# Design review: an antibody Fv against a Gluconobacter AlpA family protein

The starting design is an antibody Fv of 232 residues, and its placement on the target, an AlpA family phage regulatory protein from Gluconobacter, is uncertain. All structures and outcomes here are computed predictions, without experimental confirmation.

Target sequence: MFEMSETLDQLLTAQEVAGKLRTTQSNLYRKIKAGRFPAPIQLSVRCVRWRESDVVRWLNSLPTSAPSEADLETA

Starting design: VH: QVQLQQSGAELVRPGTSVKVSCKASGYEFEYYPMQWIKQRPGQGLEWIGVIKPGNGLIDYNANFKGKATLTADKSSSIVYMQLSSLTSDDSAVYFCARDLSEPIPALAYWGQGTTLTVSS VL: DVVMTQTPLSLPVSLGDQASISCSSSQSLLDSDGNTQLHWYLQKPGQSPKLLIYKVSNRASGVPDRFSGSGSGTYFTLKISRVEAEDLGVYFCSQSVQLPETFGGGTKLEIK

In silico complex, binder last:
Amino acid sequence: MFEMSETLDQLLTAQEVAGKLRTTQSNLYRKIKAGRFPAPIQLSVRCVRWRESDVVRWLNSLPTSAPSEADLETA
Amino acid sequence: QVQLQQSGAELVRPGTSVKVSCKASGYEFEYYPMQWIKQRPGQGLEWIGVIKPGNGLIDYNANFKGKATLTADKSSSIVYMQLSSLTSDDSAVYFCARDLSEPIPALAYWGQGTTLTVSS
Amino acid sequence: DVVMTQTPLSLPVSLGDQASISCSSSQSLLDSDGNTQLHWYLQKPGQSPKLLIYKVSNRASGVPDRFSGSGSGTYFTLKISRVEAEDLGVYFCSQSVQLPETFGGGTKLEIK
Repeated sequence: MFEMSETLDQLLTAQEVAGKLRTTQSNLYRKIKAGRFPAPIQLSVRCVRWRESDVVRWLNSLPTSAPSEADLETA
Repeated sequence: QVQLQQSGAELVRPGTSVKVSCKASGYEFEYYPMQWIKQRPGQGLEWIGVIKPGNGLIDYNANFKGKATLTADKSSSIVYMQLSSLTSDDSAVYFCARDLSEPIPALAYWGQGTTLTVSS
Repeated sequence: DVVMTQTPLSLPVSLGDQASISCSSSQSLLDSDGNTQLHWYLQKPGQSPKLLIYKVSNRASGVPDRFSGSGSGTYFTLKISRVEAEDLGVYFCSQSVQLPETFGGGTKLEIK
């Protein structure tokens, strides 16, 4: 049985996510609409959050400027 | 493009219920919250509540809890607002309105309004 | 609830005048994402309200550039540089930083 720590799966606001990606909230929502970024958890009609782990997983899934064959096989 | 078409005017007796509809077209119905606004004659605007049709999340103004019930029919792209236990204070024009976008909850698109008259 | 206070309640003007409408809030309208959720609407007689300005200063589609919004924190202003007949009606400010959303009491722009 585990207690989740604050640092394992913190919930992030749109401002915090955009900051971590060094982009704008406008660009972030454009990516979400295009299916190019994970959709947030919706806590209420006006309250959305991202799990930090989901953001990290997405970042780790992006290709580098010279993609490997392994990366291309999942496409 | 985006259109919100509301049901017609209602003349009803006190103590009854009424259901006002708002049919949406021209956009992805499930993705955008739909809000409801009350305006009594010569008076300002009062927020009733909001529903997100895609997941059914709803928030109500405390002043309308027990008075208003919001529902959505995704297959027909219609949001309903039911008002119960009607009194003369419920006589007003009621609007449905849609947010500009997910992160901008400004009311960019409005229905034409539904006039409700509660009289004996 | 966030209280929105508009002044003046009635604003008589001559066509071509500059008009200025003030809106204040009982608390900051800055949300947790750094957006100031203050919006302006115009309701012409017999019509639904129409969005003019969102997030303080952004004009909605089709709104002429004679409309401008400014402000921060708890105090906001809508200005019309040269009033035209089609600008007459009731102006509302609103906040959407907290539920319930709340509106100012309205400012009627009318001919002197």

Numbering is sequential along each chain, and residues marked heavy or light belong to the binder. Each variant is made from and compared with the template, the best design up to that point.

## 1. Heavy isoleucine 58 to phenylalanine

Predicted affinity falls when heavy isoleucine 58, in CDR-H2, becomes phenylalanine. Neither design has a reliable placement on the target, so no contact can explain the cost of the aromatic ring. The starting design remains the template.

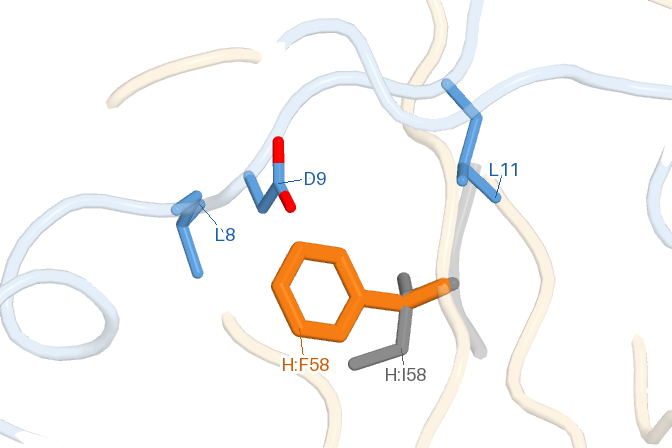
Heavy isoleucine 58 (gray) to phenylalanine (orange), with target Leu8, Asp9 and Leu11 (blue) and the old binder laid onto the new pose. These views use one predicted model apiece and draw its polar contacts as dashes; some don't hold up in repeat predictions, and the text doesn't count them.

## 2. Heavy leucine 57 to phenylalanine

Relative to the template, heavy leucine 57 to phenylalanine seems to leave modelled complex formation about the same. The docking is unresolved with either hydrophobic side chain at this CDR-H2 position, and leucine stays.

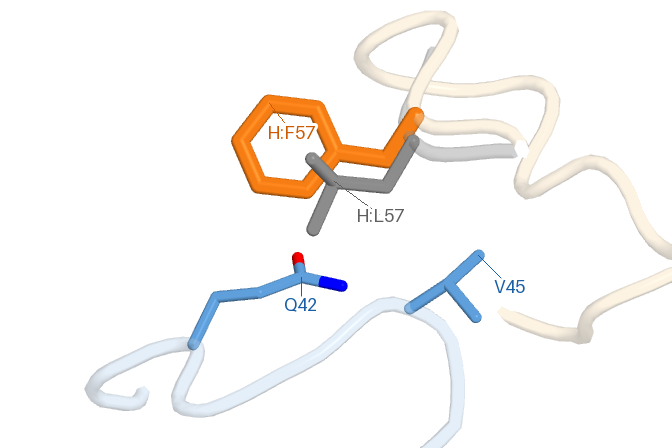
Heavy leucine 57 to phenylalanine, with target Gln42 and Val45 and the old binder laid onto the new pose.

## 3. Heavy isoleucine 58 to tryptophan

In terms of predicted binding, heavy isoleucine 58 to tryptophan is a step backward. Again there is no dependable interface to inspect. Both aromatics tried here fare worse than isoleucine, which may mean that CDR-H2 accommodates the smaller, branched side chain better. Isoleucine is kept.

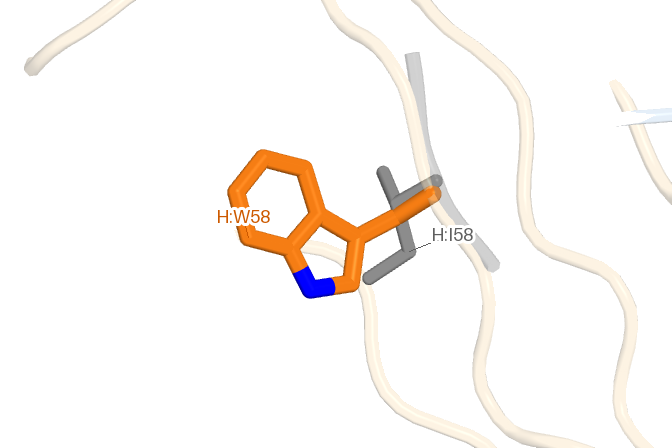
Heavy isoleucine 58 to tryptophan, with the old binder laid onto the new pose and no target residue close enough to draw.

## 4. Heavy proline 105 to arginine

With heavy proline 105 changed to arginine, computed binding is better. The complex now has a defined arrangement, in which this CDR-H3 arginine lies against target Arg46.

Two nearby positive charges would normally repel, so charge is an unlikely source of the gain. Packing between the long side chains may outweigh the repulsion, or removing proline may free the loop backbone. This variant becomes the template.

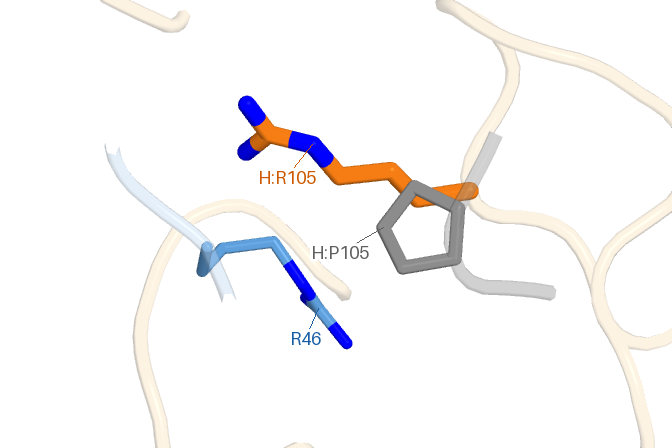
Heavy proline 105 to arginine, with target Arg46.

## 5. Light asparagine 35 to glutamine

According to the prediction, the light asparagine 35 to glutamine variant binds worse than the template. The CDR-L1 asparagine hydrogen-bonds to target Gln25, whereas glutamine only grazes it, probably because the extra methylene misplaces the amide. Target Gln15 gains a hydrogen bond with the light Gly34 backbone but loses its packing with light Asp33. Asparagine stays.

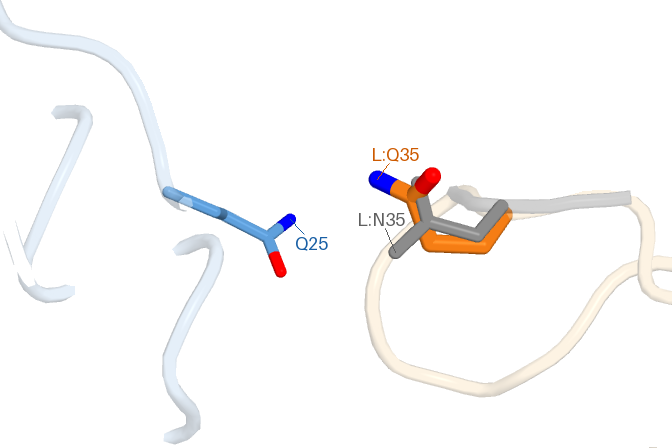
Light asparagine 35 to glutamine, with target Gln25.

## 6. Heavy proline 33 to tryptophan

Changing heavy proline 33 to tryptophan, in CDR-H1, leaves predicted affinity much as it was. Both rings rest on target Val45.

The surrounding changes appear to cancel. Heavy Glu28 gains a salt bridge with target Lys33, light Leu99 replaces heavy Val50 against target Val45, and heavy Lys52 loses its hydrogen bond and packing with target Gln42. Proline is retained.

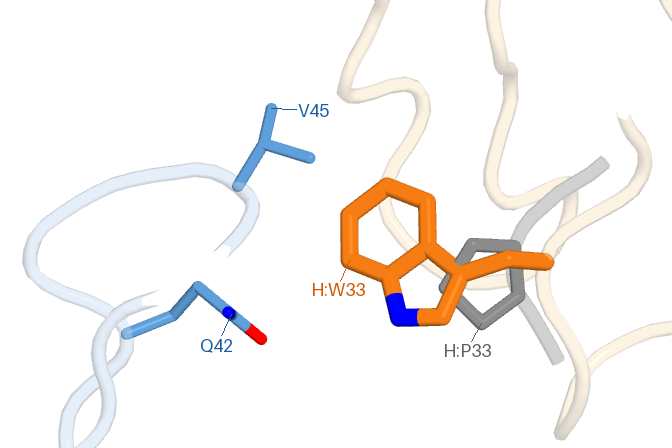
Heavy proline 33 to tryptophan, with target Gln42 and Val45.

## 7. Light serine 32 to asparagine

Expected affinity after light serine 32 to asparagine is essentially unchanged. This CDR-L1 serine brushes target Gln15, and asparagine adds only an equally faint contact with target Arg49, which suggests a peripheral position. New packing of heavy Tyr32 on target Lys33 brings no net benefit, and serine stays.

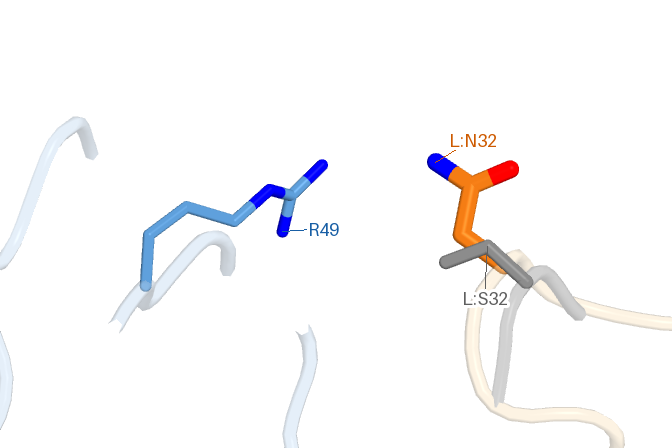
Light serine 32 to asparagine, with target Arg49.

## 8. Substitutions at heavy 31, 50 and 103 and light 32

This variant combines heavy tyrosine 31 to threonine, heavy valine 50 to threonine, heavy proline 103 to leucine and light serine 32 to arginine. Together they are predicted to disfavor complex formation.

In the template, heavy Val50 sits against target Val45, and heavy Pro103, in CDR-H3, against target Gln25 and Tyr29. Heavy Tyr31 and light Ser32 only skim target Tyr29 and Gln15, respectively. The variant can no longer be placed reliably, and the loss cannot be assigned to any one substitution. None is carried forward.

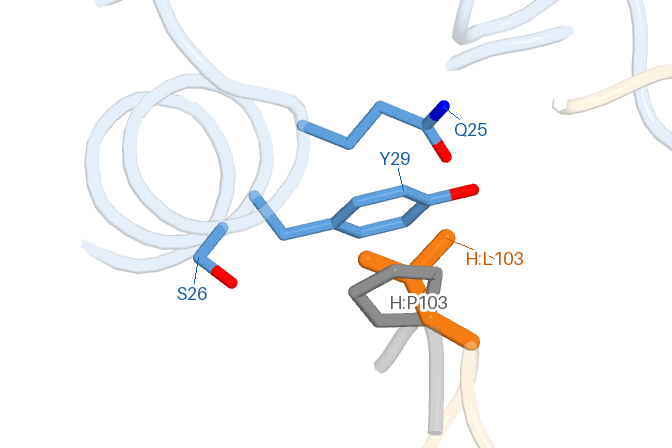
Heavy proline 103 to leucine, with target Gln25, Ser26 and Tyr29.

## 9. Heavy valine 50 to glutamine

For modelled binding, heavy valine 50 to glutamine is a setback. The CDR-H2 valine makes a hydrophobic contact with target Val45, and with glutamine the docking becomes uncertain. A small nonpolar side chain seems to suit this spot, a reading consistent with the combined variant that put threonine here. Valine is kept.

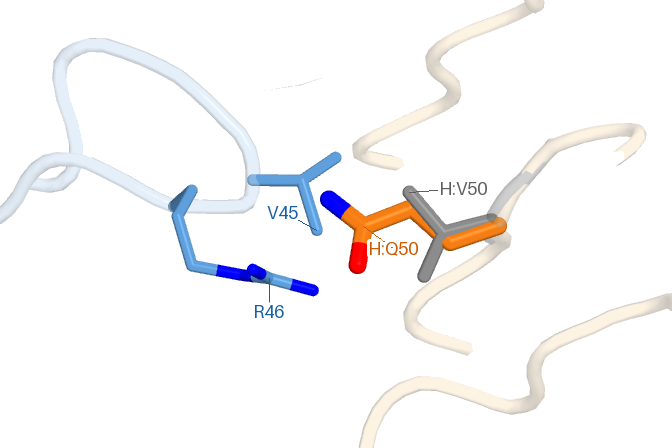
Heavy valine 50 to glutamine, with target Val45 and Arg46 and the variant laid onto the earlier design's pose.

## 10. Heavy lysine 52 to leucine

With heavy lysine 52 changed to leucine, predicted binding improves. The CDR-H2 lysine packs against target Gln42 and hydrogen-bonds to it, while leucine makes only glancing contact with target Gln42 and Val45.

The binder also shifts. Heavy Glu28 now lies against target Tyr29 and Arg30, forming a salt bridge with the latter. Heavy Tyr32 loses its hydrogen bond to target Lys33, and heavy Pro33 and Leu57 stop packing against target Val45 and Ser44, respectively. The benefit plausibly comes from this new seating more than from leucine's own contacts. The variant becomes the template.

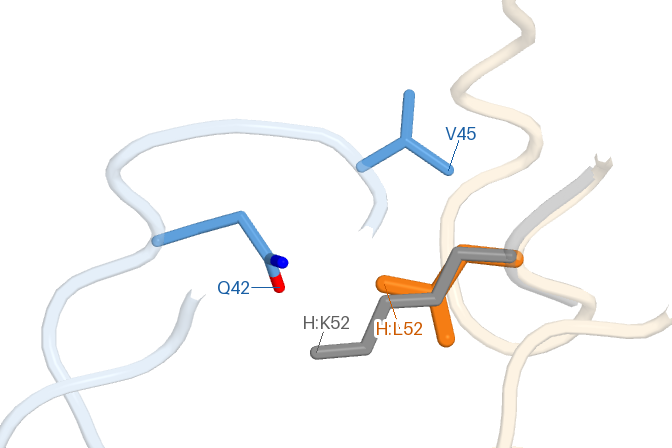
Heavy lysine 52 to leucine, with target Gln42 and Val45 and the old binder laid onto the new pose.

## 11. Heavy serine 101 to aspartate

The heavy serine 101 to aspartate variant is predicted to bind better than the template. Serine at this CDR-H3 position hardly reaches target Gln25, whereas the larger aspartate packs against it.

The closer fit may account for the gain, though the contacts give a mixed picture. Heavy Glu30 loses its salt bridge with target Lys33, and heavy Glu102 loses both its packing on target Ala14 and a backbone-to-backbone hydrogen bond with target Gln15. Aspartate is carried forward.

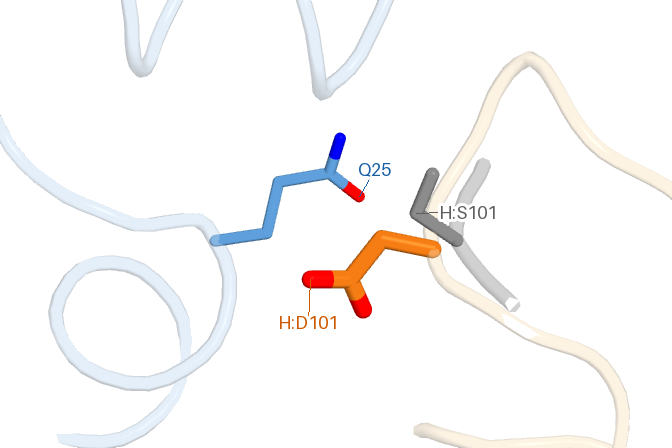
Heavy serine 101 to aspartate, with target Gln25.

## 12. Substitutions at heavy 31 and 102 and light 98 and 99

This variant combines heavy tyrosine 31 to phenylalanine, heavy glutamate 102 to aspartate, light glutamine 98 to lysine and light leucine 99 to asparagine. The set boosts computed affinity.

Heavy Tyr31 by now lies against target Tyr29, Ile32 and Lys33. Phenylalanine keeps that packing but gives up a hydrogen bond to the target Lys33 backbone. Heavy Asp102 preserves glutamate's hydrogen bonds with target Ala14 and Gln25, and adds packing on that alanine and a salt bridge with target Arg49. In CDR-L3, neither residue at light 98 contacts the target steadily, and light Asn99 only grazes target Arg46, where leucine had packed.

Elsewhere, heavy Glu30 replaces heavy Glu28 as the salt-bridge partner of target Lys33, and heavy Asp59 loses its packing on target Val45. Target Arg46 gains packing from heavy Gln35 and a salt bridge with heavy Asp99, and the charge of heavy Arg105 is no longer close to it. Better charge pairing is a plausible explanation, but no single substitution can take the credit. All four enter the template.

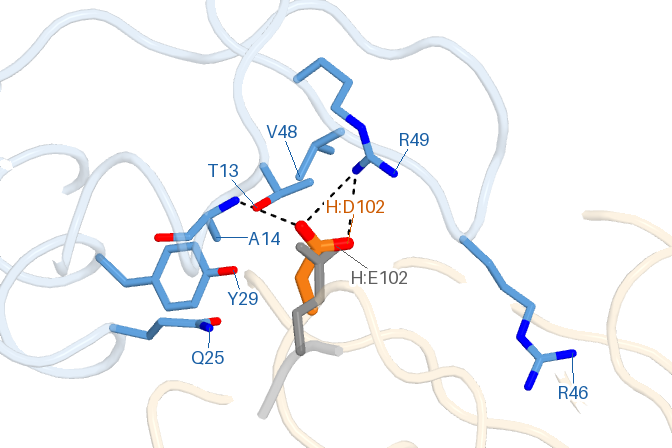
Heavy glutamate 102 to aspartate, with target Thr13, Ala14, Gln25, Tyr29, Arg46, Val48 and Arg49.

## 13. Heavy phenylalanine 31 to glycine

Predicted affinity is reduced after heavy phenylalanine 31 to glycine. The CDR-H1 ring covers target Tyr29, Ile32 and Lys33, while glycine retains just a faint contact with the tyrosine. Heavy Glu28 gains packing and a backbone hydrogen bond with target Ser26, and heavy Glu30 settles against target Lys33, but these apparently cannot replace the ring. Phenylalanine stays.

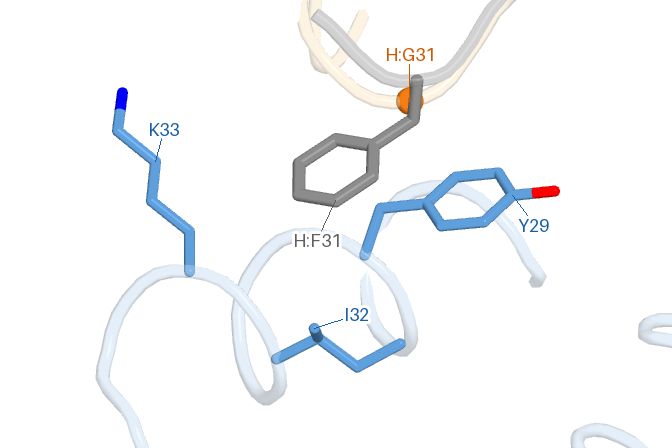
Heavy phenylalanine 31 to glycine, with target Tyr29, Ile32 and Lys33.

## 14. Heavy proline 103 to glycine

Relative to the template, heavy proline 103 to glycine seems to disfavor the modelled complex. Proline now rests on target Thr13 and Gln15, and glycine makes no lasting contact.

Heavy Asn55 and Leu57 also let go of target Gln42, and heavy Gln35 of target Arg46, although heavy Leu52 gains contact with target Gln42, and heavy Glu28 and Glu30 with target Lys33. Proline probably supplies both a packing surface and stiffness in CDR-H3, and it is retained.

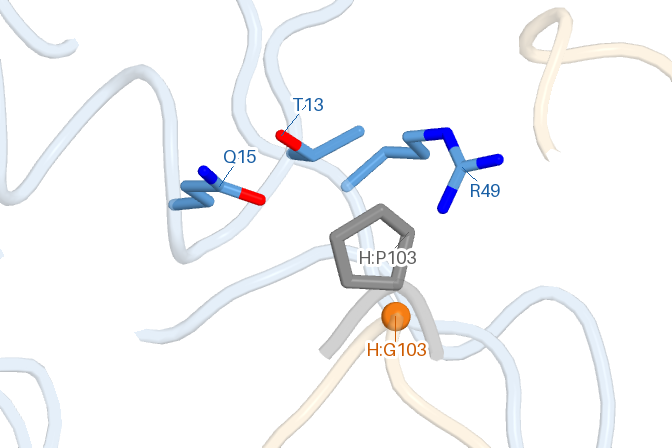
Heavy proline 103 to glycine, with target Thr13, Gln15 and Arg49.

## 15. Heavy phenylalanine 31 to serine

In terms of predicted binding, heavy phenylalanine 31 to serine is a large step backward. Serine keeps none of the ring's packing on target Tyr29, Ile32 and Lys33, and the salt bridge between heavy Glu28 and target Arg30 also goes.

Both small replacements point to a need for a broad nonpolar surface here. Serine may cost more than glycine because it loses that bridge and gains no compensating contacts. The template is unchanged.

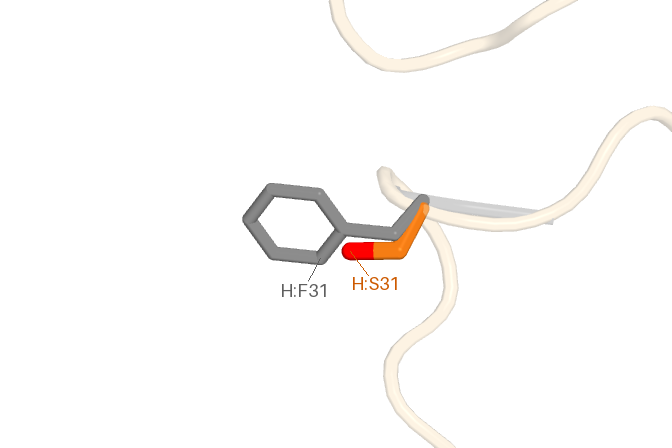
Heavy phenylalanine 31 to serine, with the old binder laid onto the new pose and no target residue close enough to draw.

## 16. Heavy tyrosine 32 to glutamate

With heavy tyrosine 32 changed to glutamate, expected binding is worse. The CDR-H1 tyrosine packs against target Tyr29, which glutamate scarcely meets. A flexible, charged side chain is probably a poor substitute for one aromatic ring against another. Tyrosine stays.

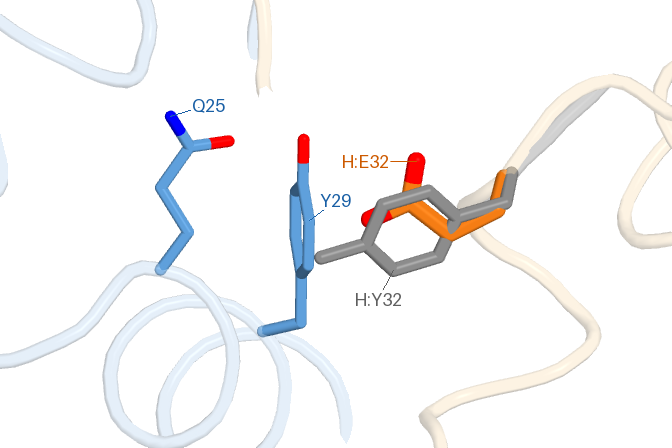
Heavy tyrosine 32 to glutamate, with target Gln25 and Tyr29.

## 17. Light aspartate 33 to glycine

According to the prediction, the light aspartate 33 to glycine variant binds about as well as the template. The CDR-L1 aspartate forms a salt bridge with target Arg49, and glycine offers no stable contact in its place. The bridge may be dispensable because heavy Asp102 also pairs with that arginine. The template keeps aspartate.

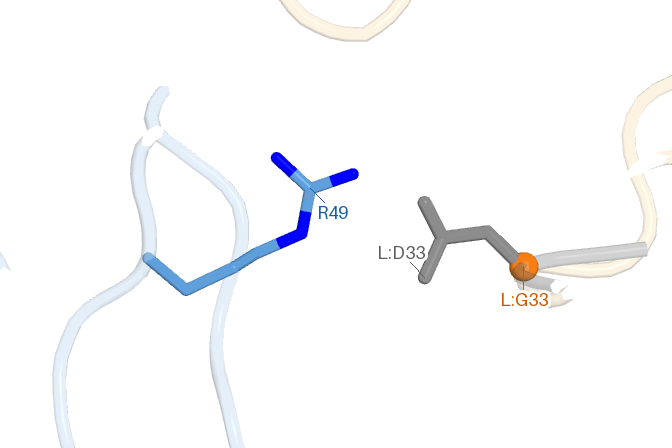
Light aspartate 33 to glycine, with target Arg49.

## 18. Heavy leucine 107 to isoleucine

The substitution of heavy leucine 107 to isoleucine leaves computed affinity roughly intact. The CDR-H3 leucine has only a marginal contact with target Arg46, and isoleucine has none that persists. That arginine gains a hydrogen bond with light Asn99 while losing packing from heavy Gln35 and a hydrogen bond with the heavy Arg105 backbone, an apparently even trade. Leucine is kept.

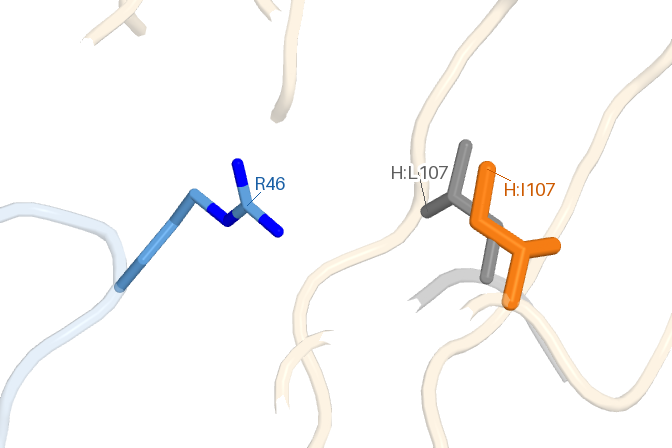
Heavy leucine 107 to isoleucine, with target Arg46.

## The resulting design

The best design is variant 12, which is predicted to bind far better than the start and has a confidently modelled interface. Its substituted residues are heavy Phe31, Leu52, Asp101, Asp102 and Arg105, and light Lys98 and Asn99.

Final design: VH: QVQLQQSGAELVRPGTSVKVSCKASGYEFEFYPMQWIKQRPGQGLEWIGVILPGNGLIDYNANFKGKATLTADKSSSIVYMQLSSLTSDDSAVYFCARDLDDPIRALAYWGQGTTLTVSS VL: DVVMTQTPLSLPVSLGDQASISCSSSQSLLDSDGNTQLHWYLQKPGQSPKLLIYKVSNRASGVPDRFSGSGSGTYFTLKISRVEAEDLGVYFCSQSVKNPETFGGGTKLEIK

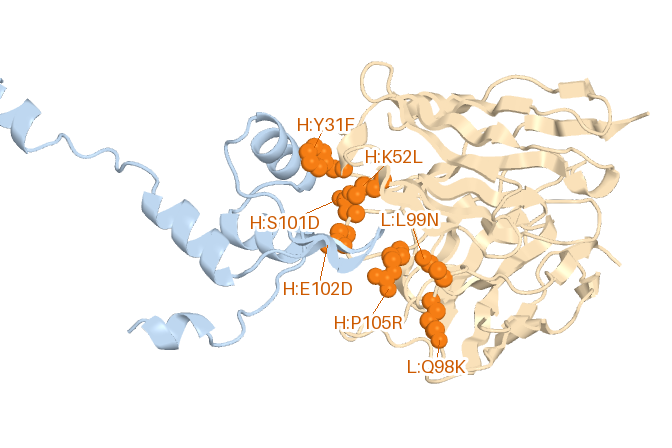
The whole final complex, with the target pale blue, the binder pale orange and the side chains that differ from the start as orange spheres.

## What this target wants from a binder

The predictions favor an interface carried mainly by the heavy chain, with aromatic side chains against the target helix bearing Tyr29, Ile32 and Lys33. Heavy Phe31 has the strongest support, followed by heavy Tyr32. They also favor compact nonpolar residues at two spots: heavy Val50 against target Val45 and Arg46, and heavy Pro103 against target Thr13 and Gln15.

Around this packing, acidic side chains meet the target's basic ones. Heavy Glu28 pairs with target Arg30, heavy Glu30 with target Lys33, heavy Asp99 and light Glu101 with target Arg46, and heavy Asp102 and light Asp33 with target Arg49. Of these, only light Asp33 is tested alone, and it appears dispensable.

Single substitutions support aspartate at heavy 101, against target Gln25, as well as leucine at heavy 52 and arginine at heavy 105. The last two may act through seating or loop shape, and the arginine's charge still lies near target Arg49.

The predictions argue against small residues at heavy 31, glutamate at heavy 32, a polar residue such as glutamine at heavy 50, and glycine at heavy 103. On earlier templates, they also disfavor aromatics at heavy 58 and lengthening light Asn35 to glutamine.